Client: The target is an EthD family reductase from a Chloroflexota bacterium: MVKLVSLMKRKQGLSREDFANWAVKEHSPLGLKFPGVRGYHISVLAPDQPETEFDGVFELWFDDMDSLQKALDSPAGHAARDDAMAHAEKRVHLRTQEHVIKDSH
My starting nanobody, numbered sequentially along the chain, is: QVQLVESGGGLVQAGGSLRLSCAASGSLGIIVSMGWYRQAPGKQRELVAAISSDGYINYADSVKGRFTISRDNAKNTVYLQMNSLKPGDTAVYYCNLLLADGVLETQYWGQGTQVTVSS

Computed backbone of the complex, before any changes:
């Protein structure tokens, strides 16, 4: 499997709590509409984490790189990007090949 | 350096039309998308329309069929034709530019232009 890893920094004027609430409750439904998505996790900063370069990690699993790219180029992919632009000042997209050393389950 | 120059806002009666323009200049790198967002008092900034470098266009449901986004690639300029304007379209409209530098995507905003639709 391959994984899209997206890192986002919240816009000025948003609290970390507002960003986390948006990410989990308002943004996540857009990612669930990605064609071919097999898994979707969102991680936000722990409460005691000092300010750092990014506020959230968005992880989406796909069968292969072609499926990942088709999802990004789809209507759902464009909608998610445009929604993120309203809440994040910057983001990083990493297209990764996953190597499972130990499963979380 | 990146600069966005917006124009075309103003006051218009309901049912009227306006055309917004936004020209991007400076060290642009790779343009991923250009678009328009709006913010009414007490509300969050929301997408109006965006056009991606591959030509894909995304409209908010509230403006579909009334607004048209277009781009002049030679001038790095995006336009928003707003027809059949309603009082609910009253907001500050911001030009948005999304640039890529490798894996890093950074957005830039214009200063905003006021659009006011009177009933």
């Amino acid at each position: 499997m391959v994984k899209l890893v997206s890192l986002m920094k919240r816009k000025q004027g948003l609290s970390r709590e507002d960003f986390a609430n948006w990410a989990v409750k308002e943004h996540s439904p857009l990612g669930l509409k990605f064609p071919g998505v097999r898994g979707y996790h969102i991680s936000v900063l722990a409460p005691d984490q000092p300010e750092t370069e990014f506020d959230g990690v968005f992880e989406l699993w796909f069968d292969d790189m072609d499926s990942l790219q088709k999802a990004l180029d789809s209507p759902a992919g464009h909608a998610a990007r445009d929604d993120a632009m309203a809440h994040a000042e910057k983001r990083v997209h990493l297209r990764t090949q996953e190597h499972v050393i130990k499963d979380s389950h | 350096q990146v600069q966005l120059v917006e124009s075309g806002g103003g006051l218009v009666q309901a049912g009227g039309s306006l055309r917004l323009s936004c020209a991007a200049s400076g060290s642009l790198g790779i343009i991923v998308s250009m678009g328009w967002y709006r913010q009414a008092p007490g509300k969050q900034r929301e997408l109006v329309a965006a056009i991606s470098s591959d030509g894909y266009i995304n409209y908010a449901d509230s403006v579909k069929g009334r607004f048209t986004i277009s781009r002049d690639n030679a001038k790095n300029t995006v336009y928003l034709q707003m027809n059949s304007l309603k009082p609910g379209d009253t907001a500050v409209y911001y030009c948005n530019l999304l640039l890529a530098d490798g894996v890093l995507e950074t957005q830039y905003w214009g200063q905003g232009t006021q659009v006011t639709v009177s009933s």

Consultant: Every structure and outcome here is a computed prediction, with no experiment to confirm it.

Client: The nanobody's G29, in CDR1, has no steady contact with the target. Tighter or looser binding after G29→T?

Consultant: Neither, really, in the prediction. Threonine finds no lasting partner either, which probably explains the indifference. The starting sequence remains the baseline.

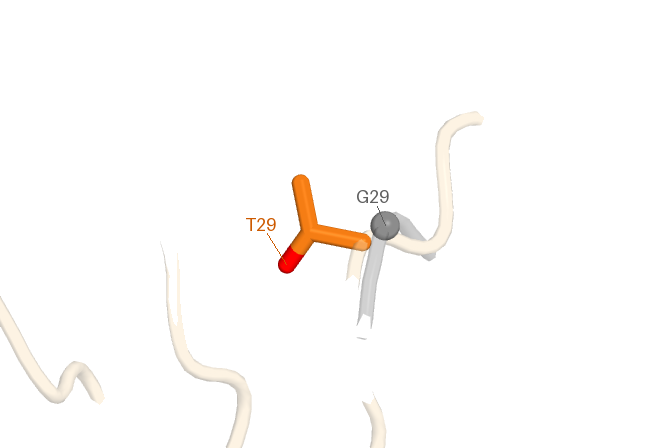
G29→T, with no target residue near enough to draw; close-ups show the old side chain in gray, the new in orange and target residues in blue. Each close-up shows one of several predicted models, with close polar atoms joined by dashes; some don't hold up in repeat predictions, and the text doesn't count them.

Client: Y56 in CDR2 rests against the target's P75 and H78. True or false: Y56→W makes the nanobody a weaker binder.

Consultant: False; predicted binding barely shifts. Tryptophan covers the same residues, so either aromatic seems to serve. The target's H78 trades its hydrogen bond with the nanobody's S52 for one with D54. We keep tyrosine.

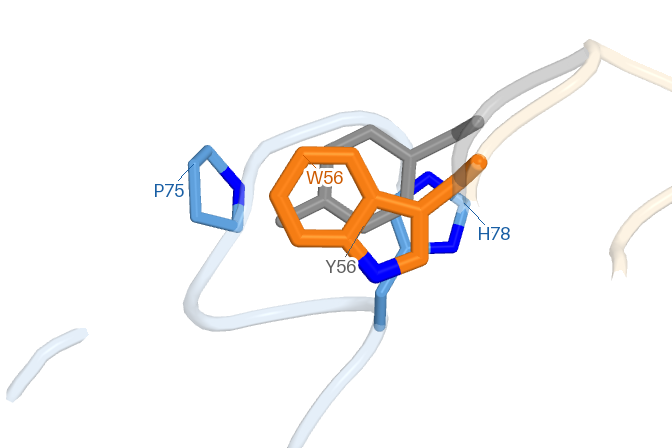
Y56→W beside the target's P75 and H78.

Client: S33 in CDR1 only grazes the target's R81. Does S33→Q compromise recognition?

Consultant: No, modelled recognition is essentially unaffected. Glutamine reaches the target's D82 and M85 as well as R81, but all the contacts are probably too light to matter. The nanobody's S52 loses its bond to H78 at no evident cost. The baseline stands.

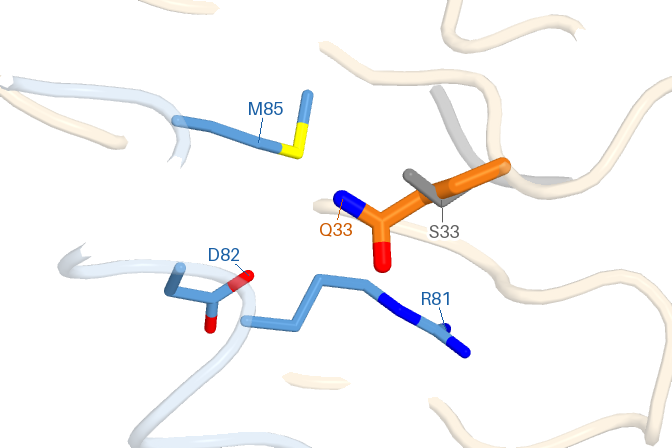
S33→Q with the target's R81, D82 and M85.

Client: I'm worried S33→T, at that same spot by R81, might wreck binding. Should I be?

Consultant: No, it is predicted to leave binding alone. Threonine just brushes the target's R81 and D82. The position seems to tolerate polar replacements without profiting from them, so serine stays.

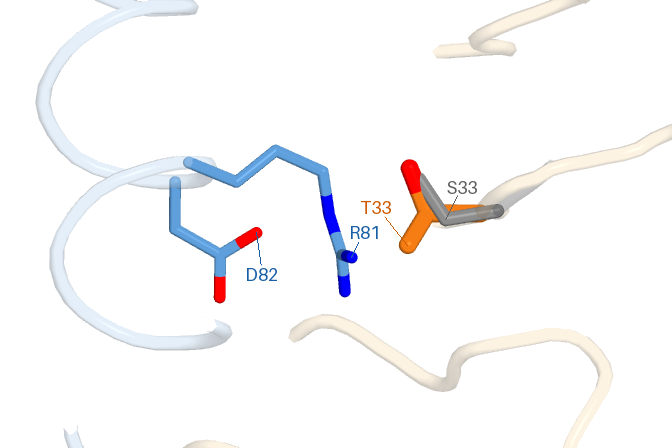
S33→T with the target's R81 and D82.

Client: S52 in CDR2 hydrogen-bonds to the target's H78 and R81. Tighter or looser after S52→I?

Consultant: Looser, the prediction says. The mutant has no reliable placement on the target, so I can't describe new contacts. Plausibly, a bulkier side chain with no hydroxyl suits this polar spot poorly. We keep serine.

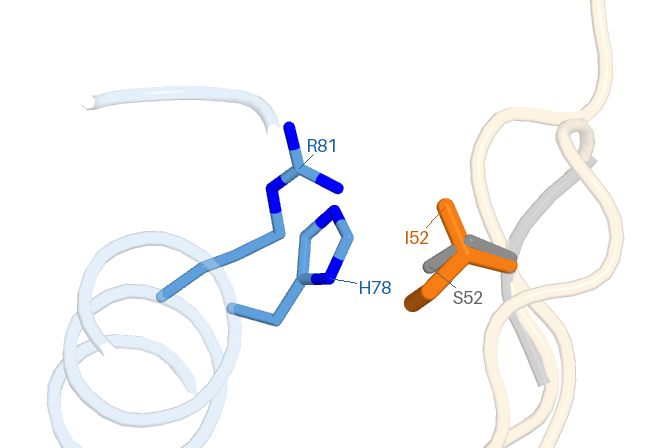
S52→I with the target's H78 and R81.

Client: N58 in CDR2 hydrogen-bonds to the target's D82. True or false: N58→D weakens binding.

Consultant: False; computed binding hardly moves. The hydrogen bond gives way to a negative charge close to the equally negative D82. That would normally be unfavorable, and the contacts don't explain why it is tolerated. Asparagine stays.

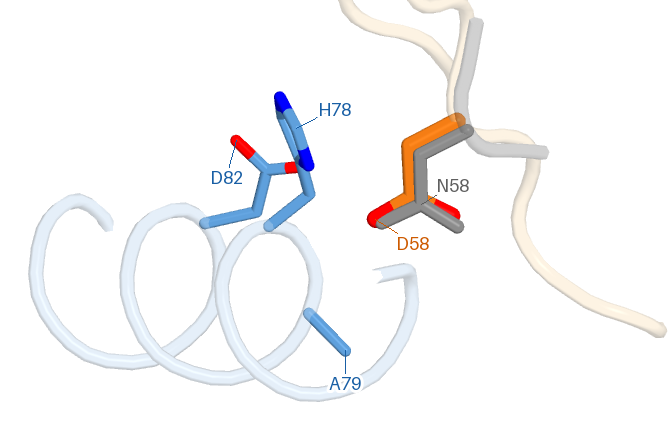
N58→D with the target's H78, A79 and D82.

Client: Q107 in CDR3 lies against the target's M85 and hydrogen-bonds to the backbone of M85 and A88. Does Q107→P compromise recognition?

Consultant: No, predicted recognition improves greatly, and this mutant becomes the baseline. Proline gives up those hydrogen bonds and nestles against the target's M85 and E89. Its ring restricts the backbone, so I infer that it steadies CDR3 in a shape suited to the neighboring target strand, while offering M85 a compact nonpolar surface.

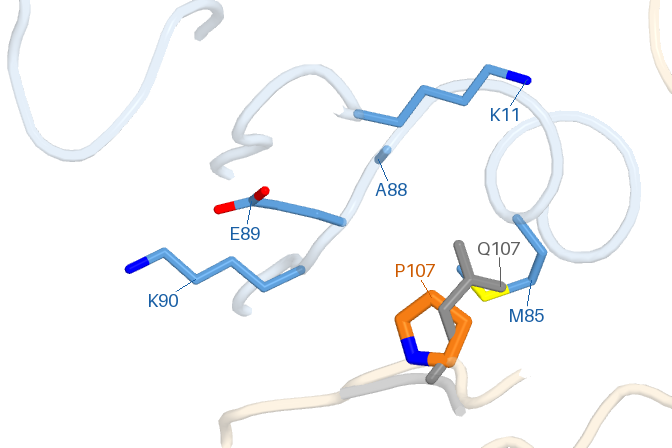
Q107→P with the target's K11, M85, A88, E89 and K90.

Client: D54 in CDR2 makes only faint contact with the target's H78. I'm worried D54→I might wreck binding. Should I be?

Consultant: Yes, binding is predicted to worsen sharply. Isoleucine's contact with H78 is just as faint, but the nanobody's S52 loses its hydrogen bonds to both H78 and R81. Aspartate often stabilizes tight turns, so it may help by shaping CDR2. The baseline is unchanged.

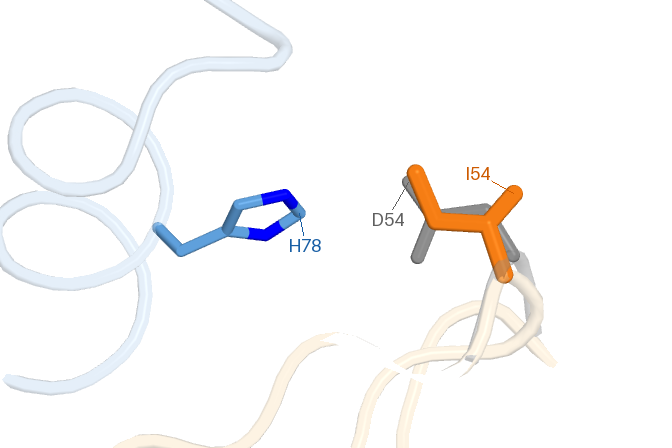
D54→I next to the target's H78.

Client: P107 sits against the target's M85 and E89. Tighter or looser after P107→M?

Consultant: Much looser, as modelled. Yet methionine touches the target's M85, A88, E89, K90 and R91, and the main chain forms a hydrogen bond with E89's backbone. The nanobody's L104 also gains contact with the target's V92. Broader contact evidently doesn't make up for losing proline, perhaps because its rigidity is what counts. Proline stays.

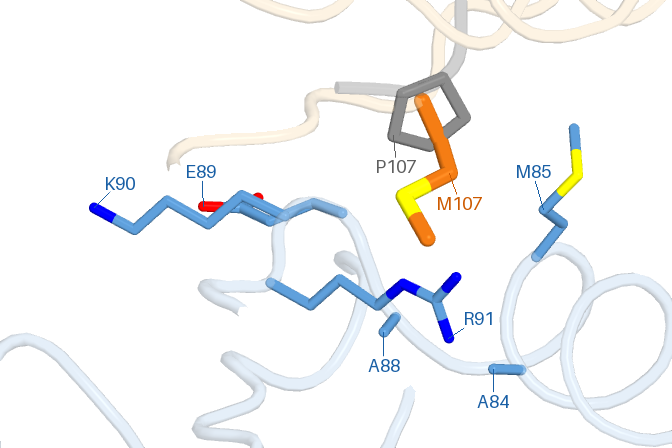
P107→M with the target's A84, M85, A88, E89, K90 and R91.

Client: L98 in CDR3 leans on the target's R81 and M85. True or false: L98→V makes a weaker binder.

Consultant: False, it is predicted to become a stronger one, and the mutation joins Q107→P in the baseline. Valine keeps M85 but lets go of R81, while the nanobody's framework residue W109 gains contact with the target's A86. The shorter side chain may let the nanobody settle more comfortably against this helix.

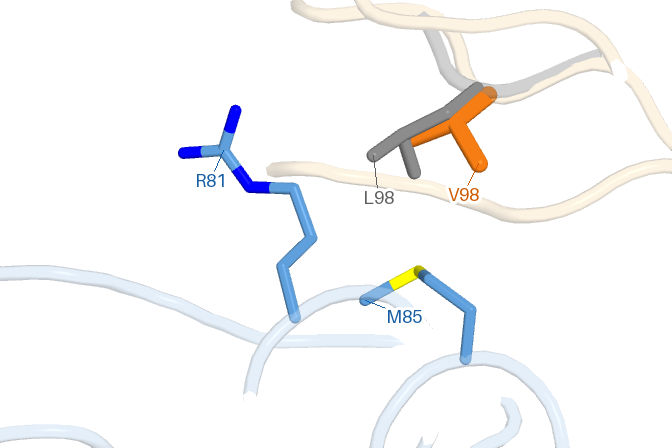
L98→V with the target's R81 and M85.

Client: In this baseline, CDR3's E105 forms salt bridges with the target's R81 and R91, and pairs backbone to backbone with R91. Does E105→V compromise recognition?

Consultant: Yes, predicted recognition is badly compromised. Valine keeps the backbone bond and touches the target's M85, but cannot form salt bridges. Leaving the arginines without their negative partner is the likely cost. A hydrogen bond from the nanobody's Q44 to the target's H87 also disappears. We keep glutamate.

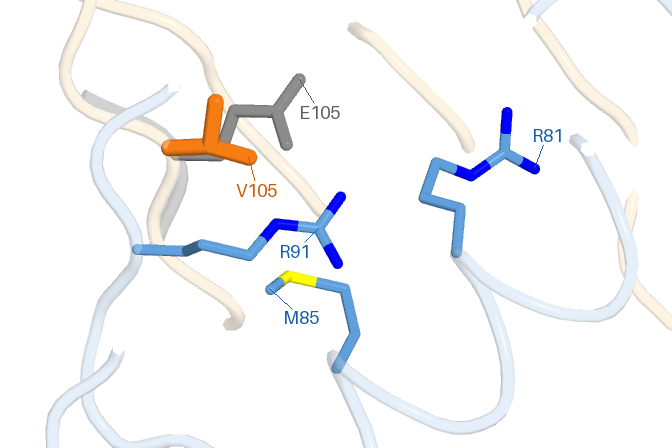
E105→V with the target's R81, M85 and R91.

Client: S52 now hydrogen-bonds only to the target's H78. I'm worried S52→P might wreck binding. Should I be?

Consultant: Yes, binding is expected to worsen greatly. Proline presses against H78 without hydrogen-bonding, and the Q44 bond to the target's H87 is lost. Earlier mutants shed the bond between S52 and H78 harmlessly, so that alone is an unlikely explanation. Proline and isoleucine may both disturb a loop that needs a small polar residue here. Serine stays.

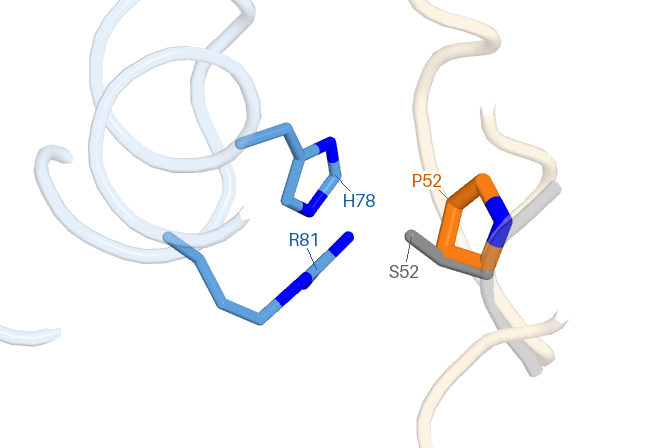
S52→P with the target's H78 and R81.

Client: L104 in CDR3 lies along the target's K90. Tighter or looser after L104→I?

Consultant: Neither, really, by the prediction. Isoleucine only skims the target's K90, R91 and V92, so close packing here seems dispensable. The Q44 bond to H87 vanishes again, suggesting that its loss doesn't account for the drops in other mutants. We keep leucine.

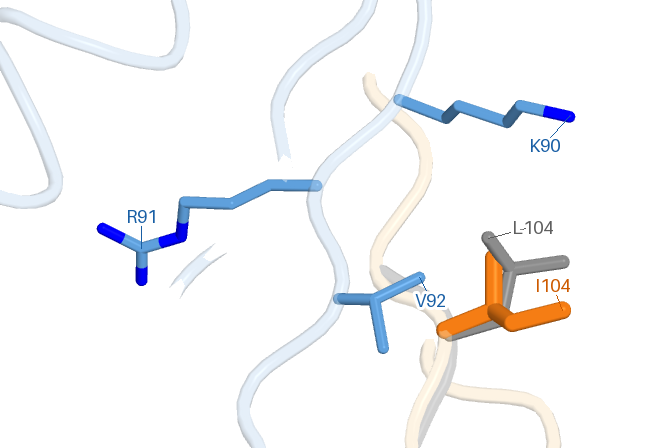
L104→I with the target's K90, R91 and V92.

Client: T106 in CDR3 lightly touches the target's E89 and K90. True or false: T106→I weakens binding.

Consultant: False; modelled binding stays about level. Isoleucine makes the same glancing contacts. Both side chains branch close to the backbone and favor extended conformations, which may make them interchangeable here. The baseline stands.

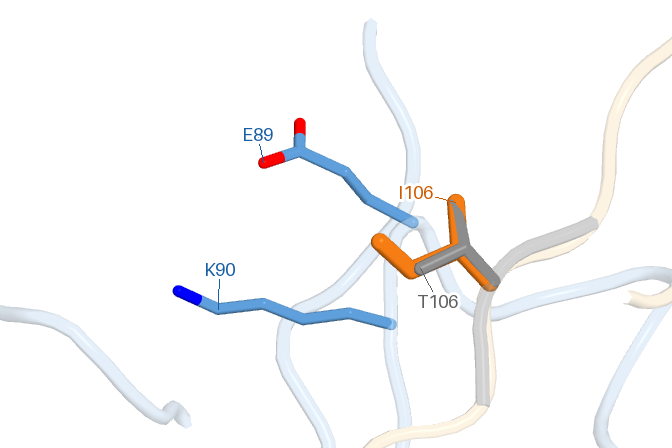
T106→I with the target's E89 and K90.

Client: Does P107→Y, replacing the ring that rests on the target's M85 and E89, compromise recognition?

Consultant: Yes, severely, according to the prediction. No trustworthy bound arrangement emerges, so tyrosine's contacts are unknown. Like methionine, it adds bulk and frees the backbone, and either change could be responsible. We keep proline.

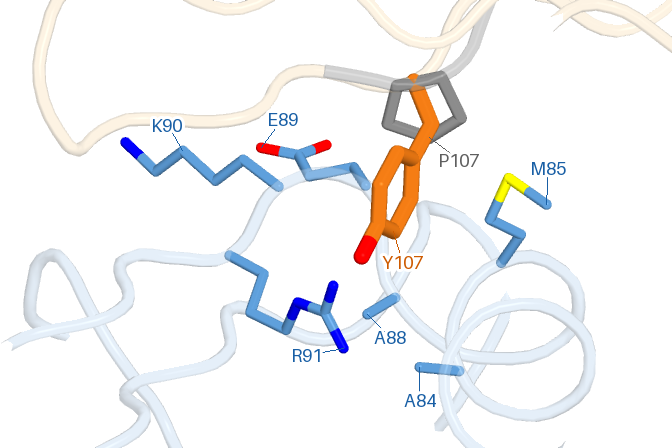
P107→Y with the target's A84, M85, A88, E89, K90 and R91.

Client: E105 bridges the target's R81 and R91. I'm worried E105→I might wreck binding. Should I be?

Consultant: Yes, predicted binding falls steeply. Isoleucine meets the target's M85 and H93 and keeps the backbone bond to R91, but the salt bridges go. So do the contacts of the nanobody's Q44 with H87 and L47 with D82. As with valine, nonpolar packing appears a poor substitute for charge pairing. Glutamate stays.

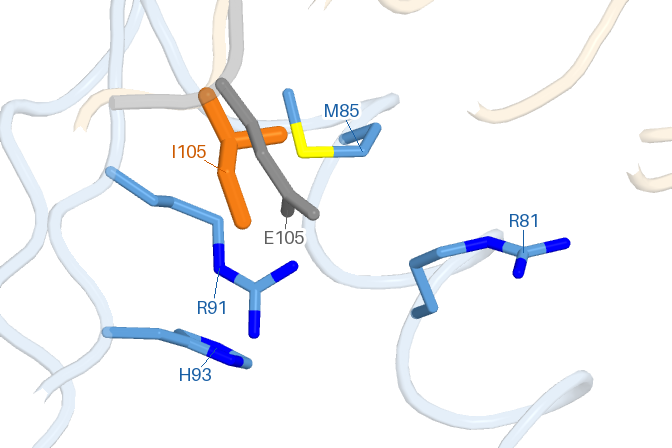
E105→I with the target's R81, M85, R91 and H93.

Client: And P107→K, where proline contacts the target's M85 and E89: tighter or looser?

Consultant: Far looser, in the prediction, with no dependable placement on the target. Lysine might in principle pair with E89, but it is long and flexible, and it presumably lacks the same compact restraint missing from glutamine, methionine and tyrosine. The baseline holds.

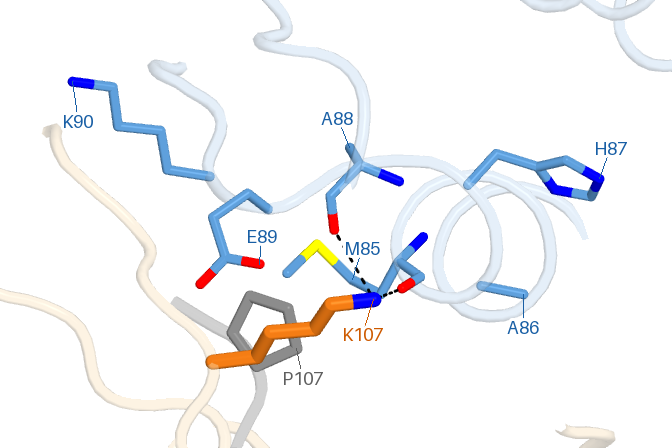
P107→K with the target's M85, A86, H87, A88, E89 and K90.

Client: Which design comes out best overall?

Consultant: The one carrying Q107→P and L98→V, which is predicted to bind far better than the start and has a confidently modelled interface: QVQLVESGGGLVQAGGSLRLSCAASGSLGIIVSMGWYRQAPGKQRELVAAISSDGYINYADSVKGRFTISRDNAKNTVYLQMNSLKPGDTAVYYCNLVLADGVLETPYWGQGTQVTVSS

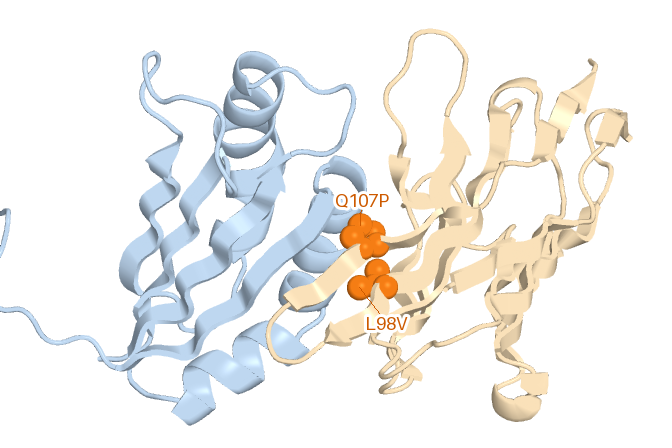
The whole final complex, with the target in pale blue, the nanobody in pale orange and the side chains that differ from the start as orange spheres.

Client: So what does this target want from a binder?

Consultant: The predictions favor a nanobody that covers the target's helical surface from P75 to H87 and pairs CDR3 with the adjoining strand. The nanobody's V103 and E105 bond to the backbone of H93 and R91, with V103 also resting on V92 and L94. Its framework residues Y37, L47 and W109 meet the helix at D82 and A86, though these and V103 were never varied.

The clearest preferences are proline at nanobody position 107 and valine over leucine at 98, both against the target's M85, and negatively charged glutamate at 105 between R81 and R91. In CDR2, the predictions favor the small polar S52 and D54 near H78, with either tyrosine or tryptophan at 56 over P75 and H78. Positions 29, 33, 58, 104 and 106 tolerate the changes tried but gain nothing evident.

They disfavor long or bulky side chains at 107 and nonpolar replacements at 52, 54 and 105, even when these bring extra contacts. Loop shape and charge pairing appear to matter more to this target than how many of its residues a side chain can reach.